Scientist: The target is an Fe-S metabolism associated domain-containing protein from Alteromonadaceae: MTTSNTPLADQLTNTRGWDNLLRQLMLAGKALEPLPAEQRSEETEVKGCQSRVWLRVSVVDNQLVMQAWSDSKILRGVLAVIQEKVRQLTKPALSEFDFSSWFEAVQLQRYLSQSRANGINEVIKQLRVQSEQPG

The starting nanobody, numbered sequentially, is: QVQLQESGGGLVQPGGSLRLSCAASGSVWRSSTTGWYRQDPGKGRELVALIFARNMKSYAGSVKGRFTISRDNAKNTVYLEMSSLKPEDTAVYYCNAKHVYTPYQAIVFWGQGTQVTVSS

Computed backbone of the complex, before any changes:
């Protein structure tokens, strides 16, 4: 009996109005499982983002574990939405998951337009690269 | 090369039900997300429902609990089951299929649309 484990996405899908969406993103960021500050280094930094982003992905008990951080409060909300989705995905599923359509479904298209989309696309690329690493 | 054809639209009373079909010609569903969108005249298309390659589904808040998307891979067809229809569901409904080549690029195929009218 599987239920939805994406409550942050559910809230965004049901949100109306741009100001409300931004507020829900900031609240969602409080749920982010953070990358510890001592691990926020050049090695874990995702390049190409306007705000700094750090990311680590590992596999524990055959499940993906994503930890991330950003200096941007709103971007931490976007990362939290990604993180809860990643918890539902296996490695094969992550490699093929259509995040672009997912972001449309949760109403993040406007926030992610242009330069912000490039940064998030680099996060998705790194999620896939790190999930494929043997260690 | 890929053609999508919607069918199943029509006139229905409030509270009624309809089943829309989106049939594809050719091989289109590998790594595809398929969706239903709707559009009033003079407005942009609104996302209604998505079905992803591994059958994960997502719905717009306005239709959650009333609409169900499904796929029959053997028939190369995606369905939208609509129940408890309201006048505000009146629109032209379109299906699409998206092939994502890179994080930055996708090819989108659209159908021609089918009219749904909910009126007493």
């Amino acid at each position: 009996m599987t239920t939805s484990n994406t409550p942050l996405a559910d809230q965004l899908t049901n949100t109306r109005g741009w100001d409300n969406l931004l507020r829900q993103l900031m609240l969602a960021g409080k749920a982010l499982e953070p990358l510890p500050a001592e691990q926020r280094s050049e090695e874990t930094e995702v390049k190409g983002c306007q705000s700094r982003v750090w990311l680590r992905v590992s596999v524990v008990d055959n499940q993906l574990v994503m930890q991330a951080w950003s200096d941007s409060k709103i971007l931490r909300g976007v990362l939290a939405v990604i993180q809860e989705k990643v918890r539902q995905l296996t490695k094969p599923a992550l490699s093929e998951f259509d995040f672009s359509s997912w972001f449309e479904a949760v109403q993040l298209q406007r926030y992610l337009s242009q330069s912000r989309a490039n940064g998030i696309n680099e996060v998705i690329k790194q999620l896939r690269v790190q999930s494929e690493q043997p260690g | 090369q890929v053609q999508l054809q919607e069918s199943g639209g029509g006139l229905v009373q409030p509270g009624g039900s309809l089943r829309l079909s989106c049939a594809a010609s050719g091989s289109v569903w590998r790594s595809s997300t398929t969706g239903w969108y709707r559009q009033d005249p003079g407005k942009g298309r609104e996302l209604v429902a998505l079905i992803f390659a591994r059958n994960m589904k997502s719905y717009a808040g306005s239709v959650k609990g009333r609409f169900t998307i499904s796929r029959d891979n053997a028939k190369n067809t995606v369905y939208l089951e609509m129940s408890s229809l309201k006048p505000e569901d009146t629109a032209v409904y379109y299906c699409n299929a998206k092939h994502v080549y890179t994080p930055y690029q996708a090819i989108v195929f659209w159908g021609q649309g089918t009219q749904v009218t909910v009126s007493s």

Colleague: All structures and binding outcomes here are computer predictions, not measurements.

Scientist: The first candidate combines S58W and Y104N. Binder S58 grazes target A105, while Y104 lies against target N121 and hydrogen-bonds to E122. Does it outperform the starting design?

Colleague: Yes, it is predicted to bind better and becomes the parent. W58 covers target T13, W102 and A105, and N104 hydrogen-bonds to target N121. The larger buried surface may help, though neither edit is tested alone.

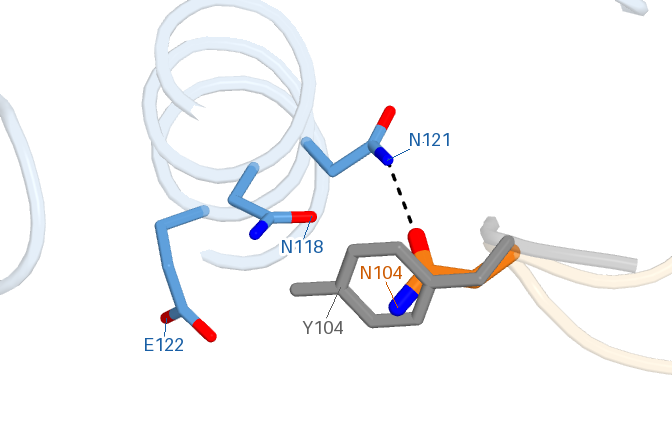
Y104N beside target N118, N121 and E122, with the old side chain gray, the new one orange and target residues blue. The close-ups each come from a single predicted structure, whose polar contacts are dashed; the text counts only contacts that most of the models share.

Scientist: Next come T33V and W58D. T33, in CDR1, hydrogen-bonds to target D98, and W58 covers that CDR2 contact patch. Would you expect them to destabilise the complex?

Colleague: Yes, severely: the prediction finds no reliable binding arrangement. Valine lacks threonine's hydroxyl, and aspartate brings charge to a largely nonpolar patch, so either could be responsible.

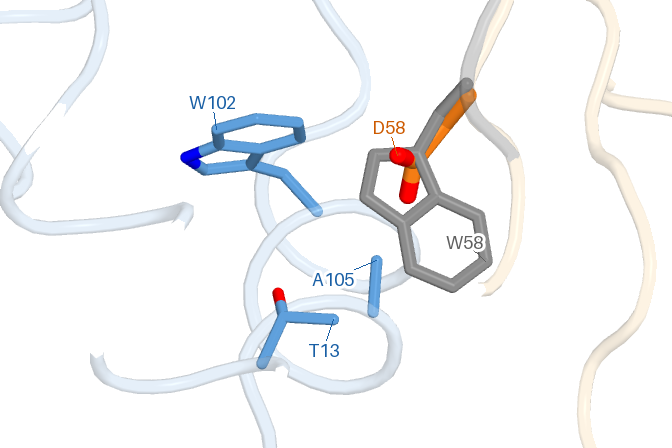
W58D on the parent's pose, near target T13, W102 and A105.

Scientist: R54, in CDR2, touches target P92 and A93 and salt-bridges to E96. Does R54G, with W58E at the target W102 patch, weaken or strengthen association?

Colleague: It greatly weakens predicted association, leaving the pose uncertain. Glycine cannot make the salt bridge, and glutamate probably suits that patch poorly.

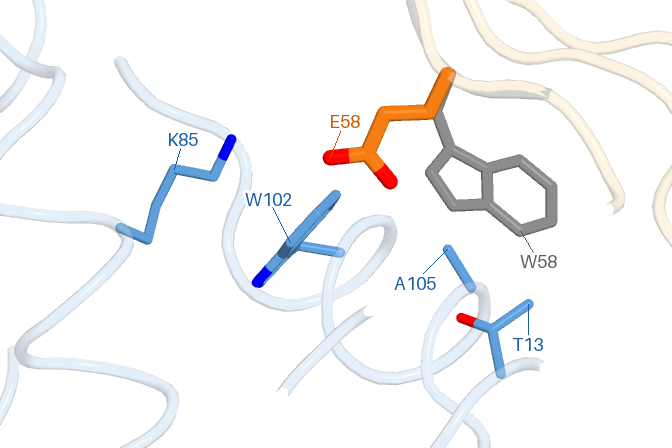
W58E on the parent's pose, near target T13, K85, W102 and A105.

Scientist: Suppose the parent acquires L50V, where leucine rests on target S101, and R54S, at the bridge to target E96. Which way does binding move?

Colleague: Sharply downward in the prediction, with no dependable pose. Losing arginine's charge may matter, but the shorter valine could also leave a gap.

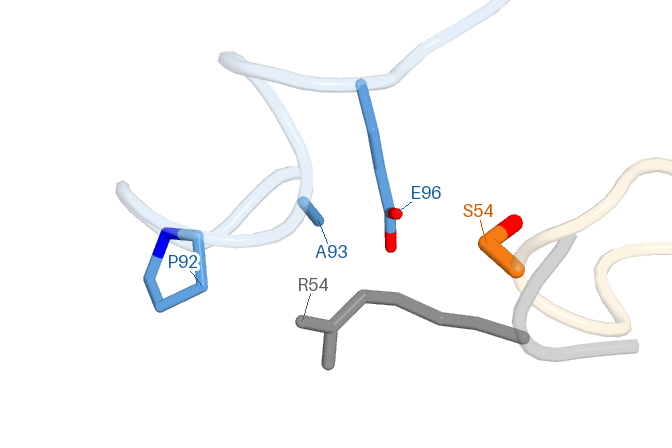
R54S on the parent's pose, near target P92, A93 and E96.

Scientist: Take W58L and N104V. W58 spans target T13, W102 and A105, and N104, in CDR3, bonds to target N121. Does this candidate outperform the parent?

Colleague: Yes, predicted binding improves, and both edits carry forward. L58 keeps only target W102, but the pose shifts. V104 nestles against target F103, L112 and A117 while its backbone bonds to N121. Binder T102 also bonds to target N121, and binder P103 gains a backbone bond to target S100 and contact with I124. Seating CDR3 on nonpolar surface plausibly explains the gain.

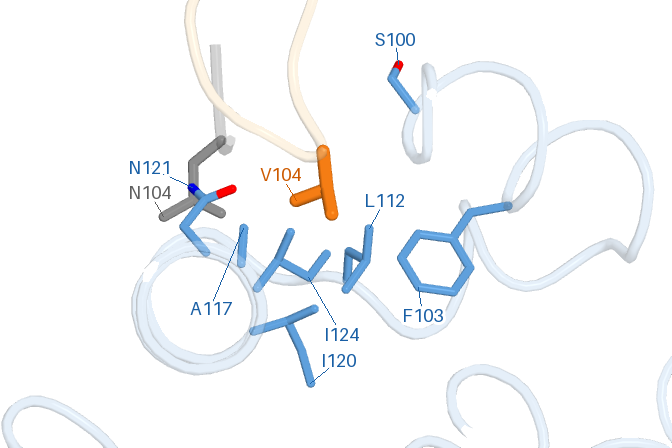
N104V, with the old binder laid onto the new pose, near target F103, L112, A117 and N121.

Scientist: V104 occupies that nonpolar site, and binder Q105 touches target A117 and hydrogen-bonds to N121. Would V104L with Q105W destabilise the complex?

Colleague: Yes, it is likely destabilised. L104 reaches further, adding target F99, I120 and I124, while W105 keeps A117 but loses the hydrogen bond. That lost bond, or crowding, may outweigh the extra packing.

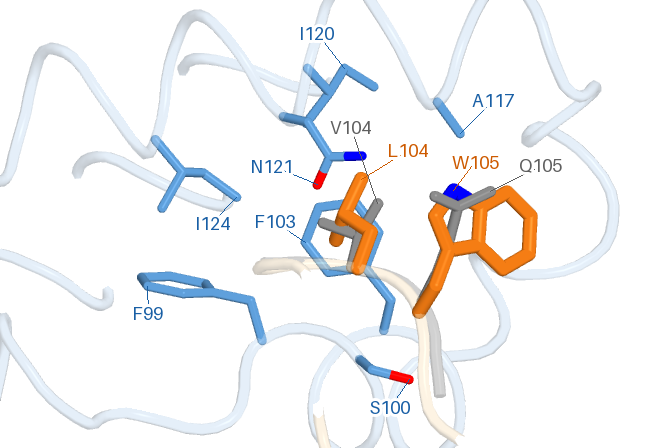
V104L and Q105W among target F99, F103, A117, I120, N121 and I124.

Scientist: Binder P103 lies against target N121, I124 and K125, its backbone bonded to S100. Does P103D weaken or strengthen association?

Colleague: It weakens it drastically in the model, which cannot place the binder with confidence. Although target K125 offers a positive charge, proline's rigidity and nonpolar ring probably matter more.

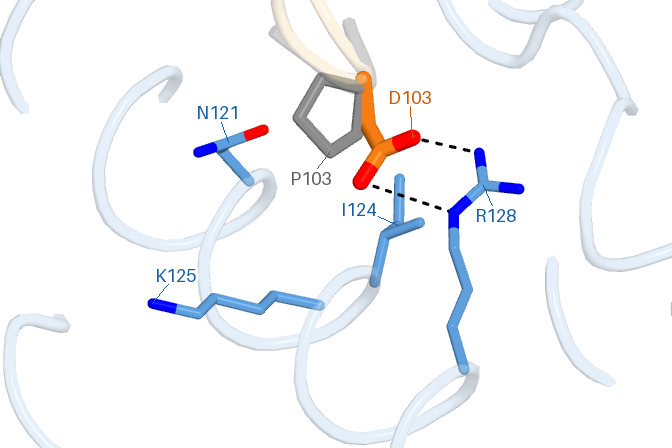
P103D near target N121, I124, K125 and R128.

Scientist: Binder L58 touches target W102, and binder K98 bonds to target S101 and salt-bridges to E104. Where does binding go with L58A and K98L?

Colleague: Steeply down, by prediction, and no clear pose emerges. Alanine offers little packing surface, and leucine can replace neither of lysine's polar interactions. Their separate costs are unknown.

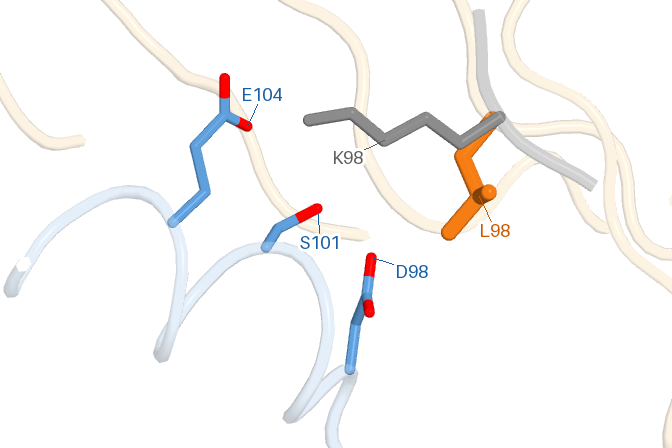
K98L on the parent's pose, near target D98, S101 and E104.

Scientist: Consider L50I, against target S101, and V104W, against target F103, L112 and A117. Is this candidate better than the parent?

Colleague: No, it is predicted to be far worse, without a trustworthy pose. Tryptophan may be too bulky there, though isoleucine's different branching could also disturb the fit.

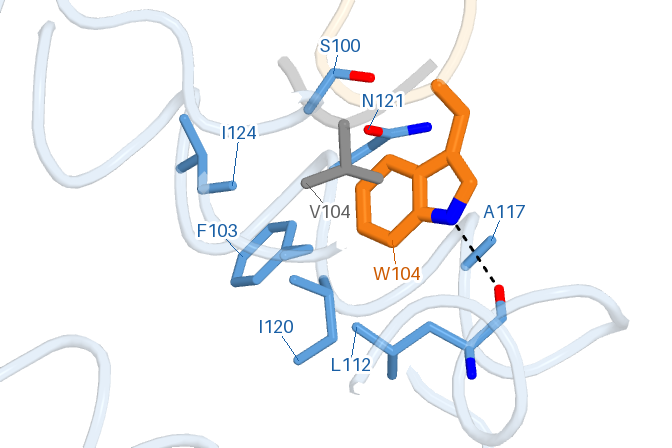
V104W amid target F103, L112, A117, I120 and I124.

Scientist: M56, in CDR2, contacts target F97, and P103 sits on the target helix carrying I124. Would M56G with P103G destabilise the complex?

Colleague: Yes, predicted stability falls steeply. G56 has no lasting contact, and G103 makes only a backbone bond to target N121. Binder Q105 leaves target A117, and new contacts with target D98 and F99 don't compensate. Glycines likely remove packing and loosen both loops.

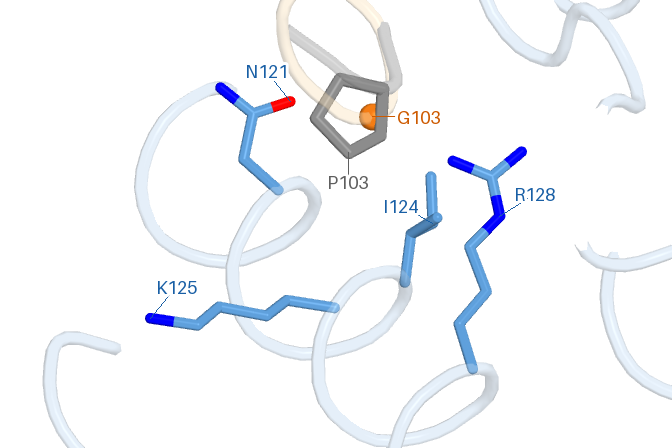
P103G near target N121, I124, K125 and R128.

Scientist: What about R54W, at the salt bridge to target E96, with P103H, at the backbone bond to target S100? Weaker or stronger?

Colleague: Much weaker, the model suggests. W54 touches target E96 without the charge pairing. H103 keeps proline's packing partners and bonds to target R128, but loses the S100 bond. Binder V104 slips from target L112 and A117 toward I120 and I124, so CDR3 may sit less well.

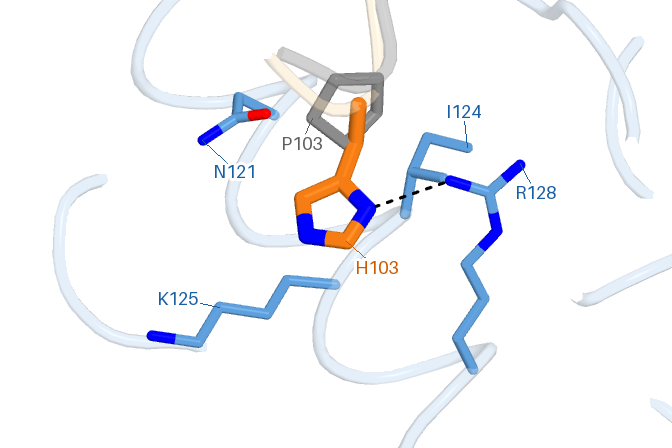
P103H near target N121, I124, K125 and R128.

Scientist: Q105 touches target A117 and bonds to N121. If the parent acquires Q105N, which way does binding move?

Colleague: It probably stays flat, so the parent stands. N105 loses target A117 but keeps the N121 bond, and binder V104 adds a backbone bond to target S100. The shorter amide seems sufficient.

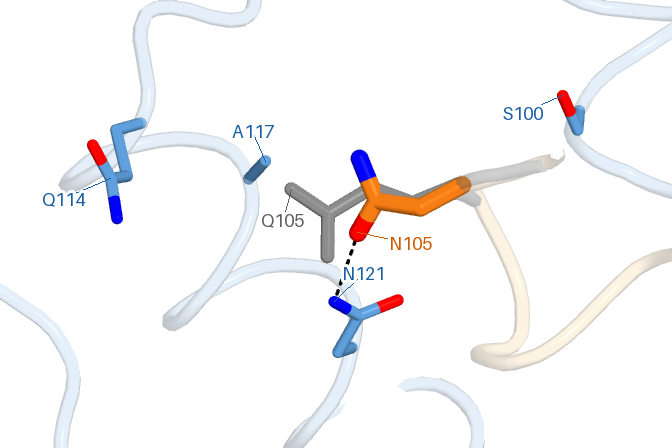
Q105N near target S100, Q114, A117 and N121.

Scientist: L58 touches only target W102. Does L58W outperform the parent?

Colleague: Yes, it is predicted to bind better and becomes the parent. W58 again spans target T13, W102 and A105, and binder M56 picks up target L89, although V104 loses target F103. The broad ring probably covers this patch better than leucine. That also points to N104V as the source of the gain when it accompanied W58L.

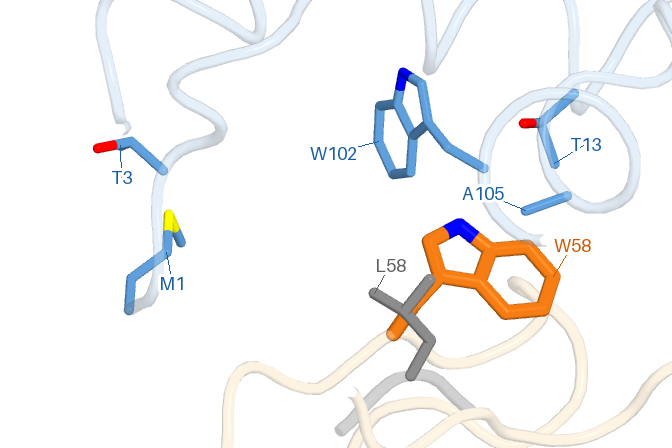
L58W near target T13, W102 and A105.

Scientist: T33 bonds to target D98, and F52, in CDR2, packs against target F97, D98, S101 and W102. Would T33Y with F52L destabilise the complex?

Colleague: Yes, heavily in the prediction, and the pose becomes unreliable. Tyrosine may overcrowd threonine's place, while leucine offers the target's aromatic residues less surface.

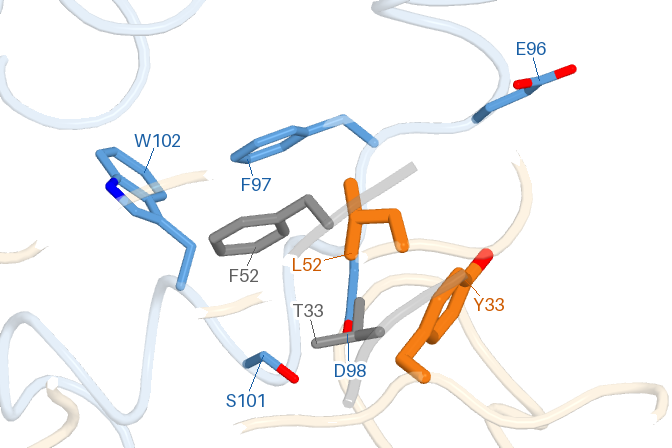
F52L and T33Y near target E96, F97, D98, S101 and W102.

Scientist: Now pair F52T, at that same aromatic site, with A53K, where alanine touches target E96. Do they weaken or strengthen association?

Colleague: Predicted association is far weaker, with no convincing pose. Lysine could in principle pair with target E96, but it may not fit, and threonine probably leaves the ring's space unfilled.

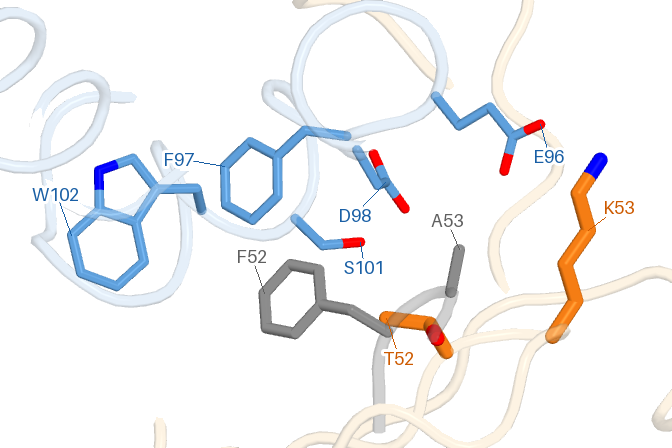
F52T and A53K near target E96, F97, D98, S101 and W102.

Scientist: L50 rests on target S101, and W58 on target T13, W102 and A105. Where do L50N and W58M take binding?

Colleague: Far downward, most likely. N50 only brushes target S101, and M58 loses T13. Binder L47 leaves target E104, and P103 loses a backbone bond to target F99. Thinner packing across the CDR2 side is a plausible cause.

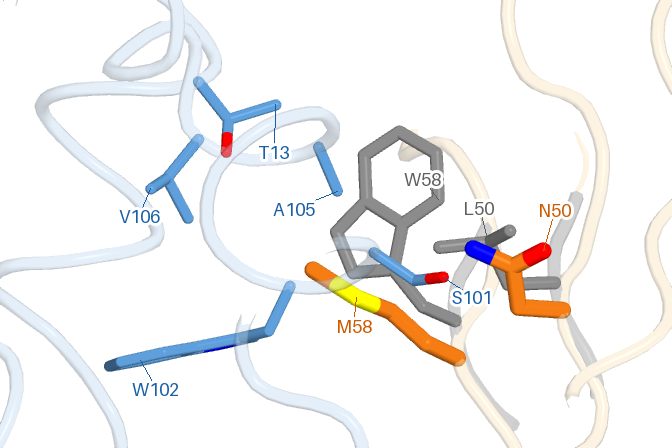
W58M and L50N near target T13, S101, W102 and A105.

Scientist: S32, in CDR1, only skims target D98. Does S32H outperform the parent?

Colleague: No, predicted binding is on par, and the parent stays. H32 makes no persistent target contact, suggesting a peripheral position.

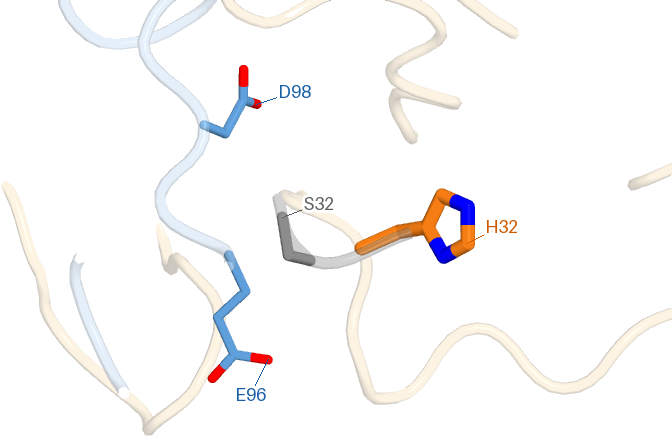
S32H near target E96 and D98.

Scientist: Which design is best overall?

Colleague: The one carrying S58W and Y104V, predicted to bind far better than the start: QVQLQESGGGLVQPGGSLRLSCAASGSVWRSSTTGWYRQDPGKGRELVALIFARNMKWYAGSVKGRFTISRDNAKNTVYLEMSSLKPEDTAVYYCNAKHVYTPVQAIVFWGQGTQVTVSS

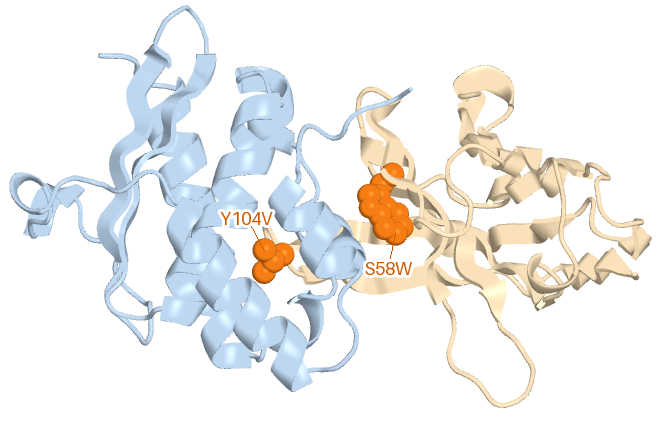
The final complex, with the target pale blue, the binder pale orange and side chains that differ from the start as orange spheres.

Scientist: So what does this target want from a binder?

Colleague: The predictions favor tryptophan at binder 58, over target T13, W102 and A105, and a compact nonpolar valine at binder 104, against target L112 and A117. They favor proline at binder 103, beside target I124, and an amide at binder 105 to bond with target N121.

The best design also keeps binder L50, F52 and M56 for packing around target F97, S101 and W102. Its polar anchors are binder T33 to target D98, R54 to target E96, and K98 and framework Y37 to target E104. Support for these is less direct, since they are edited only in pairs or, for Y37, not at all.

The predictions argue against replacing binder P103, and, from paired edits, against acidic or tiny residues at binder 58, extra bulk at binder 104, and giving up either salt bridge.